# Fitting an antibody Fv to argininosuccinate lyase

An aspartate, just past a tight turn in the target chain, is the landmark of this site. In the starting model, one antibody lysine pairs with its charge while another lies against it. The target is argininosuccinate lyase from Acetobacteraceae, and the binder is an antibody Fv.

Target sequence: MRRRRLAILATAMLLSPLAAGGAQAQSRLDFSLANSTGYEINEVYVSPTSADAWGSDVLGQDTLPAGRATGIRFNPAASTCRWDMKVVYADGDTSEWRNLDLCRISRITLFWNRQAGTTRAVTE

Starting design: VH: EVQLVESGGGLIQPGGSLRLSCAASGLTISKSAMHWVRQAPGKGLEWVSVLGSKGNTFYADSVKGRFTISRNNSKNTLYLQMNSLRAEDTAIYYCARKDDFGLASWGQGTLVTVSS VL: DIQMTQSPSSVSASVGDRVTITCRASQGISNKLAWYQQKPGKAPQLLIYAASRLQSGVPPRFSGSGSGTDFTLTITSLQPEDFASYYCQQTKKGDPSTFGGGTKVEIK

This is the structural model for those sequences.
């Protein structure tokens, strides 16, 4: 399985000291990713469903610890709605979700189903 | 073009220590989960340890507190420090790289014999 | 820990035979199951991943099936180079990675 590597960067644009409450530059594709799996997520990748390669790890040098959430930000020039996502856990195991409609989704929460041995994504 | 080459095995008495090395080429160790897997003579495969891409470590219960996995990124080399060795640690030790599919790249193995 | 029960421990077979090897997990692992082939004196090689997907370069006579707790590796026409040991491995997140006990496929 090959994926185009895309660099999707999380930015700390929310801390402008001079903002008079103006809107931040946001993409319609932006969403909150919440980790309710109980396991640390080392890497997160997103790519358009049409692409053959993953981009760069959007967490950079950080991880997404269990019980935490992070904002996934997109370049506003990205014009397609359908994206794939892959997470890589600390032990190298992975979970993937394909064909997510990020034009309609604002939050994805990941849960671990121990009996099934799967990570379930709940979209909102 | 992925290559993993283990070294540092040998004969050691119980209670002794050895450090195994796994030199990598054709991949960057710090970008992957790197595993140690061992195989006692005539027996099956036993997972030993993993070092995750962000430095997280995990160990099989049989080696916890005695073995330490680590790496040197500038040398692109994975290590297994083995202390307080026991006869049941006698095995061929393999390093392996996990990709999205499984342990897709393996070294040739290095033999550790723990004998009194 | 997840126990992987692999059977049989050995099988005697002739070239051209169909060989079936099973692995059973002590709890659900979805499709987080890999199969490895190991020839004498050599390191294991990844054969099948995600329970049923063939690794690049693996001949189509190999197939994997199953999900949840019960998994099967099948060789549909055994060739001389297939006489080897085979191992399953669960890679489910949240548990130590464990291998089945192995199956030695020997010439009859």
């Amino acid at each position: 399985m090959r994926r185009r590597r895309l660099a999707i960067l999380a930015t700390a644009m929310l801390l402008s000291p001079l903002a008079a409450g103006g809107a931040q530059a946001q993409s319609r594709l932006d969403f909150s990713l919440a980790n309710s799996t109980g396991y640390e997520i080392n890497e997160v990748y997103v790519s358009p469903t049409s692409a053959d390669a993953w981009g760069s790890d959007v967490l950079g040098q950080d991880t997404l610890p269990a019980g935490r959430a992070t904002g996934i930000r997109f370049n506003p020039a990205a014009s397609t709605c359908r994206w794939d996502m892959k997470v890589v856990y600390a032990d190298g195991d992975t979970s993937e979700w394909r064909n997510l409609d990020l034009c309609r989704i604002s939050r994805i929460t990941l849960f671990w189903n121990r009996q099934a041995g799967t990570t379930r994504a709940v979209t909102e | 073009e992925v290559q993993l080459v283990e070294s540092g095995g040998g004969l050691i008495q119980p209670g002794g220590s050895l450090r195994l090395s796994c030199a990598a080429s054709g991949l960057t160790i710090s970008k992957s989960a790197m595993h140690w897997v061992r195989q006692a003579p005539g027996k099956g495969l036993e997972w030993v340890s993993v070092l995750g891409s962000k430095g997280n470590t995990f160990y099989a219960d049989s080696v916890k507190g005695r073995f330490t996995i680590s790496r040197n990124n500038s040398k692109n080399t994975l290590y297994l420090q083995m202390n307080s060795l026991r006869a049941e640690d006698t095995a061929i030790y393999y390093c392996a790289r996990k990709d999205d599919f499984g342990l897709a790249s393996w070294g040739q193995g290095t033999l550790v014999t723990v004998s009194s | 820990d997840i126990q992987m029960t692999q059977s049989p421990s050995s099988v005697s077979a002739s070239v051209g035979d169909r060989v079936t090897i099973t692995c059973r997990a002590s709890q659900g692992i979805s499709n987080k199951l890999a199969w490895y082939q190991q020839k004498p004196g050599k390191a294991p090689q990844l054969l099948i991943y995600a329970a049923s997907r063939l690794q690049s370069g693996v001949p189509p006579r190999f197939s994997g099936s199953g999900s949840g707790t019960d998994f099967t590796l099948t060789i549909t026409s055994l060739q001389p180079e297939d006489f080897a040991s085979y191992y399953c491995q669960q890679t489910k997140k949240g548990d130590p990675s464990t291998f089945g006990g192995g199956t030695k496929v020997e010439i009859k």

All structures here, and all verdicts on whether a mutation strengthens, weakens or preserves binding, are computed rather than measured. HC and LC mark the antibody's heavy and light chains, and residues with neither label belong to the target. Numbering is sequential along each chain. Each round mutates the baseline, the best design so far.

## The first loop of each chain

In round 1, predicted affinity increases over the starting design following LC Gly28Val. The glycine, in CDR-L1, only grazes the target stretch from Arg114 to Gly117, whereas valine rests against Gln115 and Ala116. Elsewhere, HC Lys54 gains contact with Gln61, and LC Ser30 loses its backbone hydrogen bond to Ala116. The added packing probably outweighs that loss, and the valine joins the baseline.

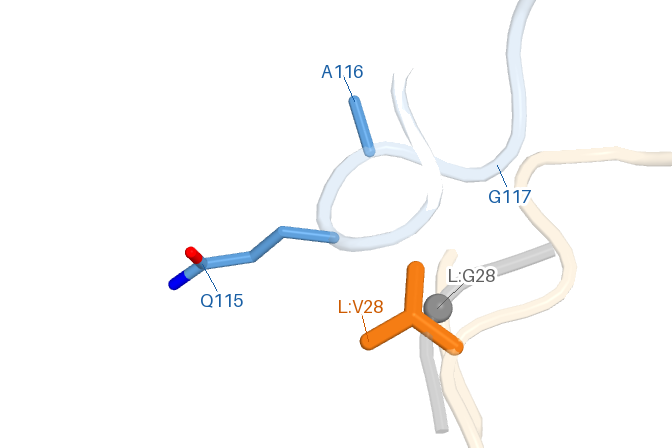
LC Gly28Val beside Gln115, Ala116 and Gly117, with the old residue gray, the new one orange and the target's residues blue. In every panel, a dashed line is a polar contact in that particular model; the discussion ignores those that don't recur across predictions.

In round 2, the binder bearing HC His35Arg/LC Lys32Tyr is predicted to engage the target far less tightly than the baseline. HC His35 only brushes Asp91, but LC Lys32 forms a salt bridge with Asp93 and a hydrogen bond to the Thr94 backbone. The mutant cannot be placed reliably, so its contacts are unknown. Tyrosine cannot replace the lysine's charge, which is one plausible cause, though either mutation could be responsible. Both are dropped.

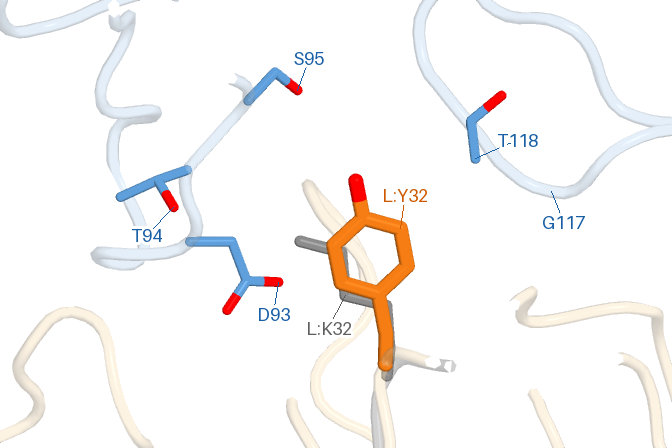
LC Lys32Tyr with target residues including Asp93, Thr94 and Ser95.

## CDR-H2 and the light-chain framework

In round 3, HC Ser53Asp undermines the modelled interaction. This CDR-H2 serine hydrogen-bonds to Glu43. Aspartate bonds to Asn42 instead and brings its negative charge close to that of Glu43. Repulsion likely costs more than is gained from new packing of HC Ala33 on Asp91 and LC Val28 on Gly117, and the serine stays.

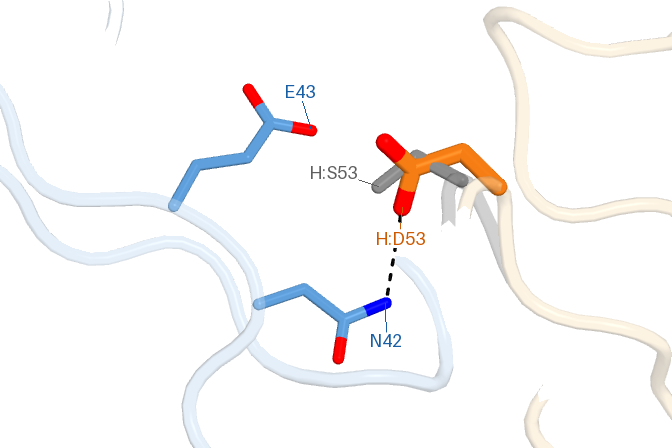
HC Ser53Asp next to target Asn42 and Glu43.

In round 4, computed binding after LC Tyr49His remains comparable to the baseline. This framework tyrosine has no lasting contact with the target, and histidine merely skims Met1, so there seems little to gain or lose. The mutation is not kept.

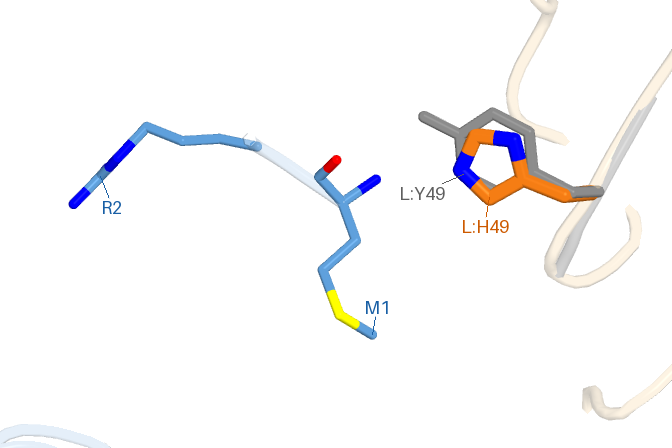
LC Tyr49His with target Met1 and Arg2.

## Around the Asp91 turn

With HC Val50His/HC Phe101Gln in round 5, the modelled complex seems about as tightly bound as the baseline. Histidine lies against Asp91 as valine does, and neither residue at HC position 101, in CDR-H3, holds a steady contact. HC Lys98 gains a salt bridge to Asp91 but loses its hydrogen bond to Gly92, while HC Asp100 loses its salt bridge to Lys86. These exchanges, along with some shifts in packing, may roughly cancel. The baseline stands.

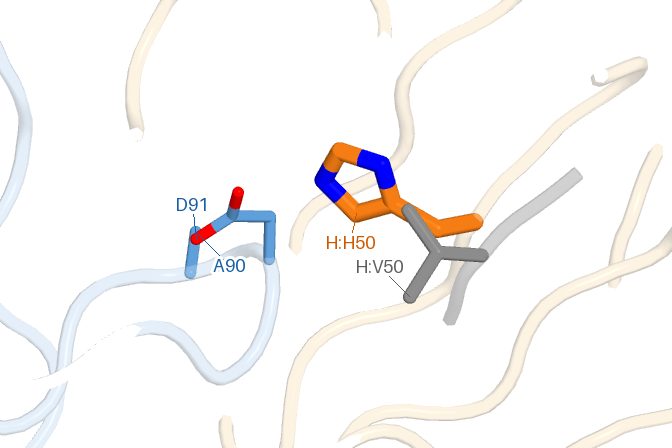
HC Val50His beside target Ala90 and Asp91.

Swapped into the baseline in round 6, HC His35Tyr/HC Lys98Arg greatly boosts predicted binding. In CDR-H1, where histidine hardly reaches Asp91, the longer tyrosine hydrogen-bonds to its backbone. In CDR-H3, arginine gives up the lysine's hydrogen bond to Gly92, but lies along both Gly92 and Asp93 and forms a salt bridge with the latter. HC Ala33 also meets Asp91, and the LC Gly94 backbone gains a hydrogen bond to it. Longer side chains that donate hydrogen bonds appear to suit this acidic turn, although the credit cannot be divided between them. Both are carried forward.

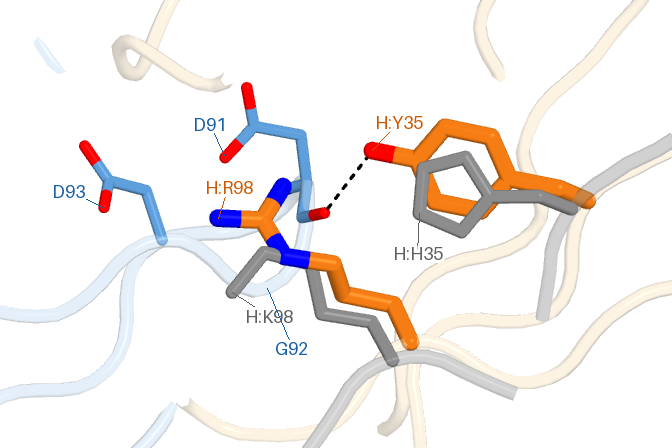
HC His35Tyr/HC Lys98Arg around target Asp91, Gly92 and Asp93.

## CDR-L3 and the aromatic patch

In round 7, predicted affinity rises above the baseline following LC Lys92Gln. Both side chains rest on Trp112, so the local contact does not explain the gain. Nearby, LC Ser30 acquires a hydrogen bond to the Gly117 backbone, while HC Ala33 slips off Asp91. A neutral side chain may let the light-chain loops settle better. The glutamine enters the baseline.

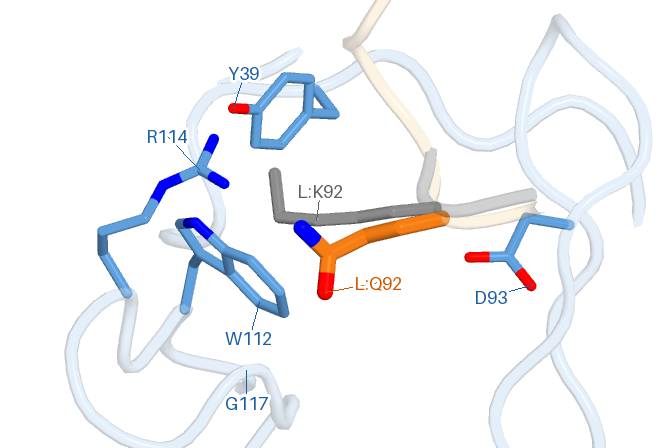
LC Lys92Gln with target residues including Trp112, Arg114 and Gly117.

In round 8, the binder bearing LC Lys93Ser is expected to hold the target less tightly than the baseline does. The lysine stretches across Tyr39, Tyr89, Asp93 and Trp112 and hydrogen-bonds to Thr119. Serine keeps the Tyr89 and Asp93 contacts, including a bond from its own backbone to Asp93, and adds a hydrogen bond to Asp91. However, it loses Tyr39, Trp112 and Thr119, and LC Ser30 lets go of Gly117. Lysine's long hydrocarbon stem probably serves as packing surface for the aromatic rings. The lysine is retained.

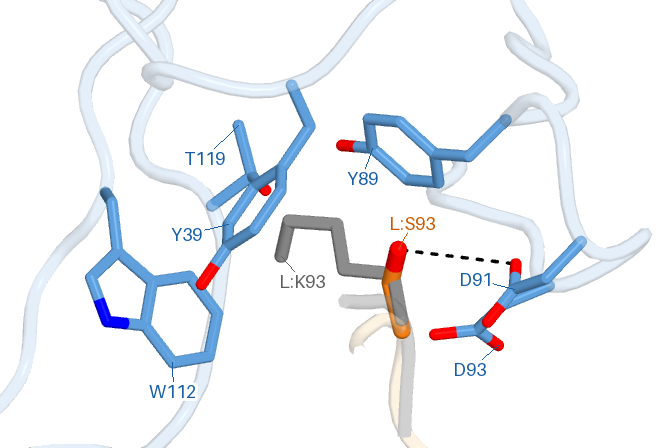
LC Lys93Ser among target Tyr39, Tyr89, Asp91, Asp93, Trp112 and Thr119.

In round 9, LC Lys93Asp severely undermines the predicted interaction. The lysine's network gives way to glancing contacts with Arg4, Asp91 and Asp93, and HC Val50 comes away from Asp91. Aspartate is short, like serine, but also carries a negative charge toward the target's aspartates, which may explain the larger penalty. It is discarded.

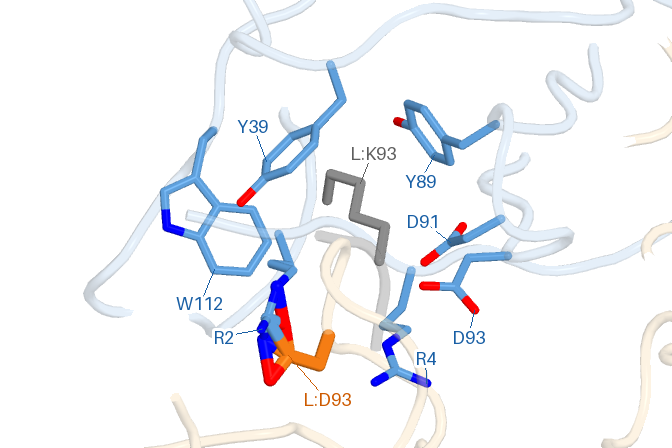
LC Lys93Asp with target residues including Arg4, Asp91 and Asp93.

## Across CDR-H2 and the light-chain loops

In round 10, predicted binding after HC Asn56Thr stays close to the baseline. This CDR-H2 asparagine hydrogen-bonds to Glu40 and Asn42 and sits against Ala90. Threonine preserves all but the Asn42 bond, and new packing of HC Phe58 on Asp91 may compensate. The baseline keeps its asparagine.

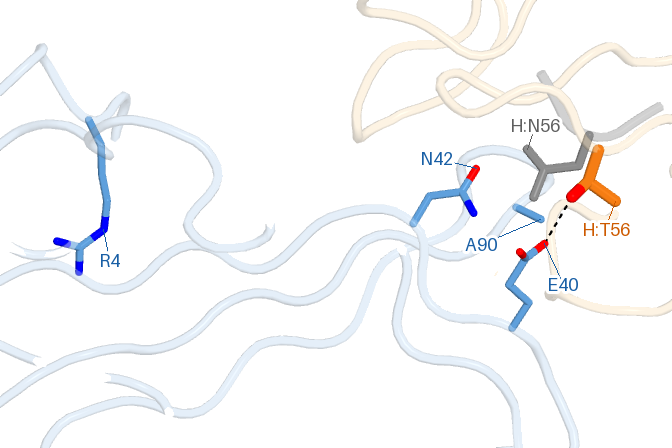
HC Asn56Thr with target Arg4, Glu40, Asn42 and Ala90.

With LC Ser30Gly/LC Lys93Ser in round 11, the modelled complex seems more loosely bound than the baseline. Glycine lacks a hydroxyl and loses the hydrogen bond to Gly117. The new serine again bonds to Asp91 but misses Tyr39, Trp112 and Thr119, and the LC Gly94 bond to Asp91 disappears. LC Lys93Ser is unfavorable alone, so the glycine's share is unclear. Neither is kept.

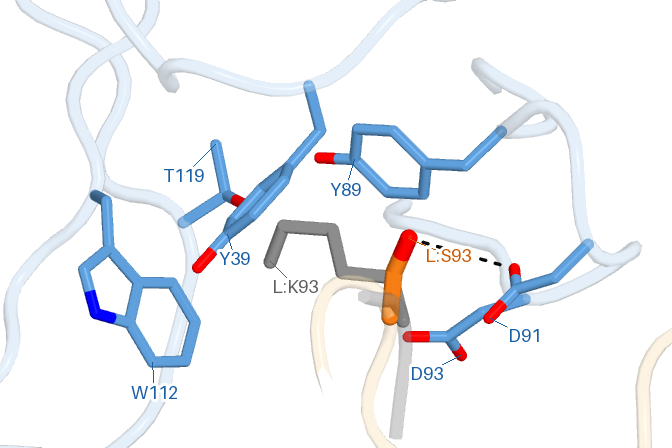
LC Lys93Ser with target residues including Tyr39, Asp91, Trp112 and Thr119.

Introduced into the baseline in round 12, HC Val50Tyr/LC Gly94Asn sharply impairs computed binding. Tyrosine extends the valine's contact with Asp91 to Gly92. Where glycine bonds to Asp91 through its own backbone, asparagine bonds to the backbones of Asp91 and Gly92. Yet HC Tyr35 loses its bond to Asp91, HC Ser53 its bond to Asn42, and HC Arg98 its packing on Asp93. The combined bulk may push established partners aside, so new contacts need not mean a better fit. The pair is dropped.

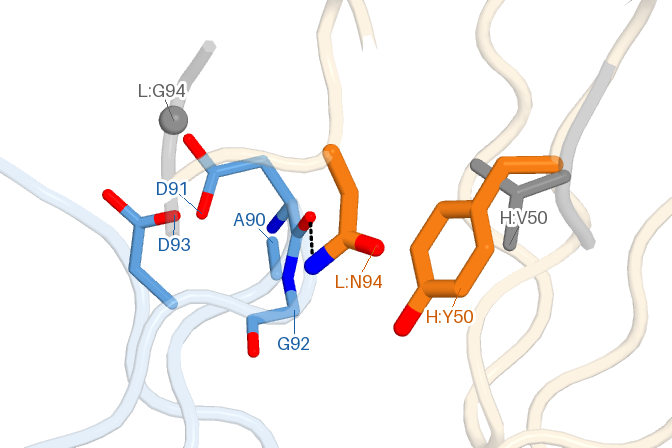
HC Val50Tyr/LC Gly94Asn at target Ala90 through Asp93, with the old binder laid onto the new pose.

In round 13, predicted affinity falls far below the baseline following HC Lys54Glu. This CDR-H2 lysine forms a salt bridge with Asp57, hydrogen-bonds to the backbones of Asn42, Gly60 and Asp62, and nestles against Asn42, Gln61 and Thr63. No dependable bound structure emerges for the mutant. A pocket lined with backbone oxygens and an acid suits a positive amine and would presumably repel glutamate. The lysine stays.

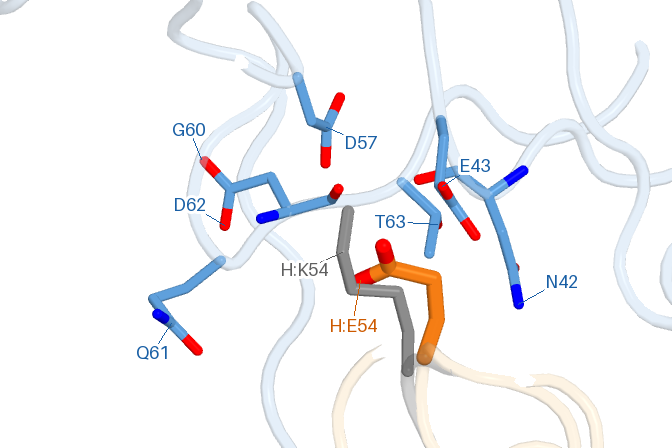
HC Lys54Glu laid onto the earlier design's pose, near target Asn42, Asp57 and Gly60 through Thr63.

In round 14, the binder bearing LC Lys93Trp is predicted to engage the target less tightly than the baseline. Tryptophan keeps the contacts with Tyr39, Tyr89 and Asp93 and adds Asp91, but loses Trp112 and Thr119. HC Arg98 gains a salt bridge to Asp91, while LC Gly94 loses its bond there. Size alone seems insufficient, perhaps because a rigid ring cannot follow the flexible lysine's path. The mutation is not adopted.

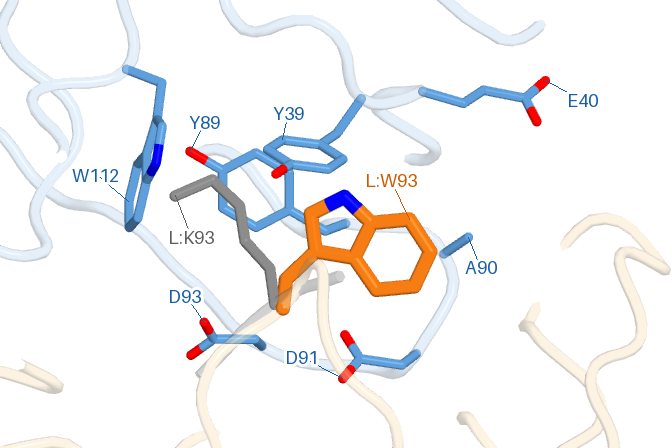
LC Lys93Trp with target residues including Tyr39, Tyr89, Asp91, Asp93 and Trp112.

## The whole interface

The best design is the baseline from round 7, carrying HC His35Tyr/HC Lys98Arg/LC Gly28Val/LC Lys92Gln. It is predicted to bind far better than the starting design, and its interface is modelled with confidence.

Final design: VH: EVQLVESGGGLIQPGGSLRLSCAASGLTISKSAMYWVRQAPGKGLEWVSVLGSKGNTFYADSVKGRFTISRNNSKNTLYLQMNSLRAEDTAIYYCARRDDFGLASWGQGTLVTVSS VL: DIQMTQSPSSVSASVGDRVTITCRASQVISNKLAWYQQKPGKAPQLLIYAASRLQSGVPPRFSGSGSGTDFTLTITSLQPEDFASYYCQQTQKGDPSTFGGGTKVEIK

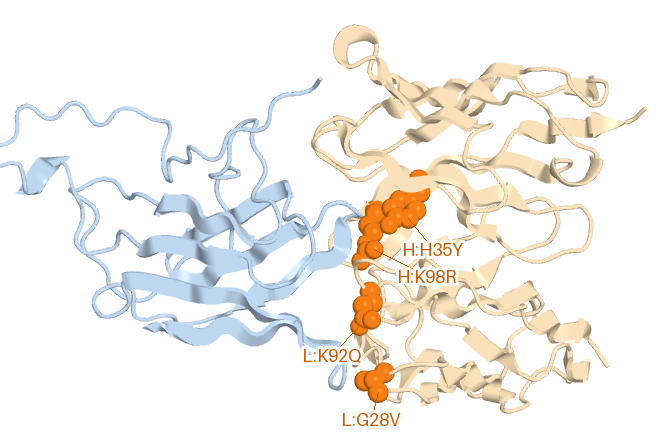
The final complex, with the target pale blue, the binder pale orange and side chains that differ from the start as orange spheres.

The predictions favor long, positively charged side chains against this acidic surface. HC Lys54 fills the pocket by Asp57, while HC Arg98 and LC Lys32 pair with Asp93. LC Lys93 spans the aromatic patch and reaches Trp112 and Thr119, as none of its tested replacements does. Around these, the models favor a backbone-bonding tyrosine at HC 35, tested only alongside HC Arg98, a small hydrophobic residue at LC 28, and neutral polar residues at HC 53 and LC 92. HC 56 and LC 49 tolerate the substitutions tried.

The same predictions argue against acidic residues at HC 53, HC 54 and LC 93, against short or bulky replacements for LC Lys93, and against enlarging HC 50 and LC 94 together beside the Asp91 turn.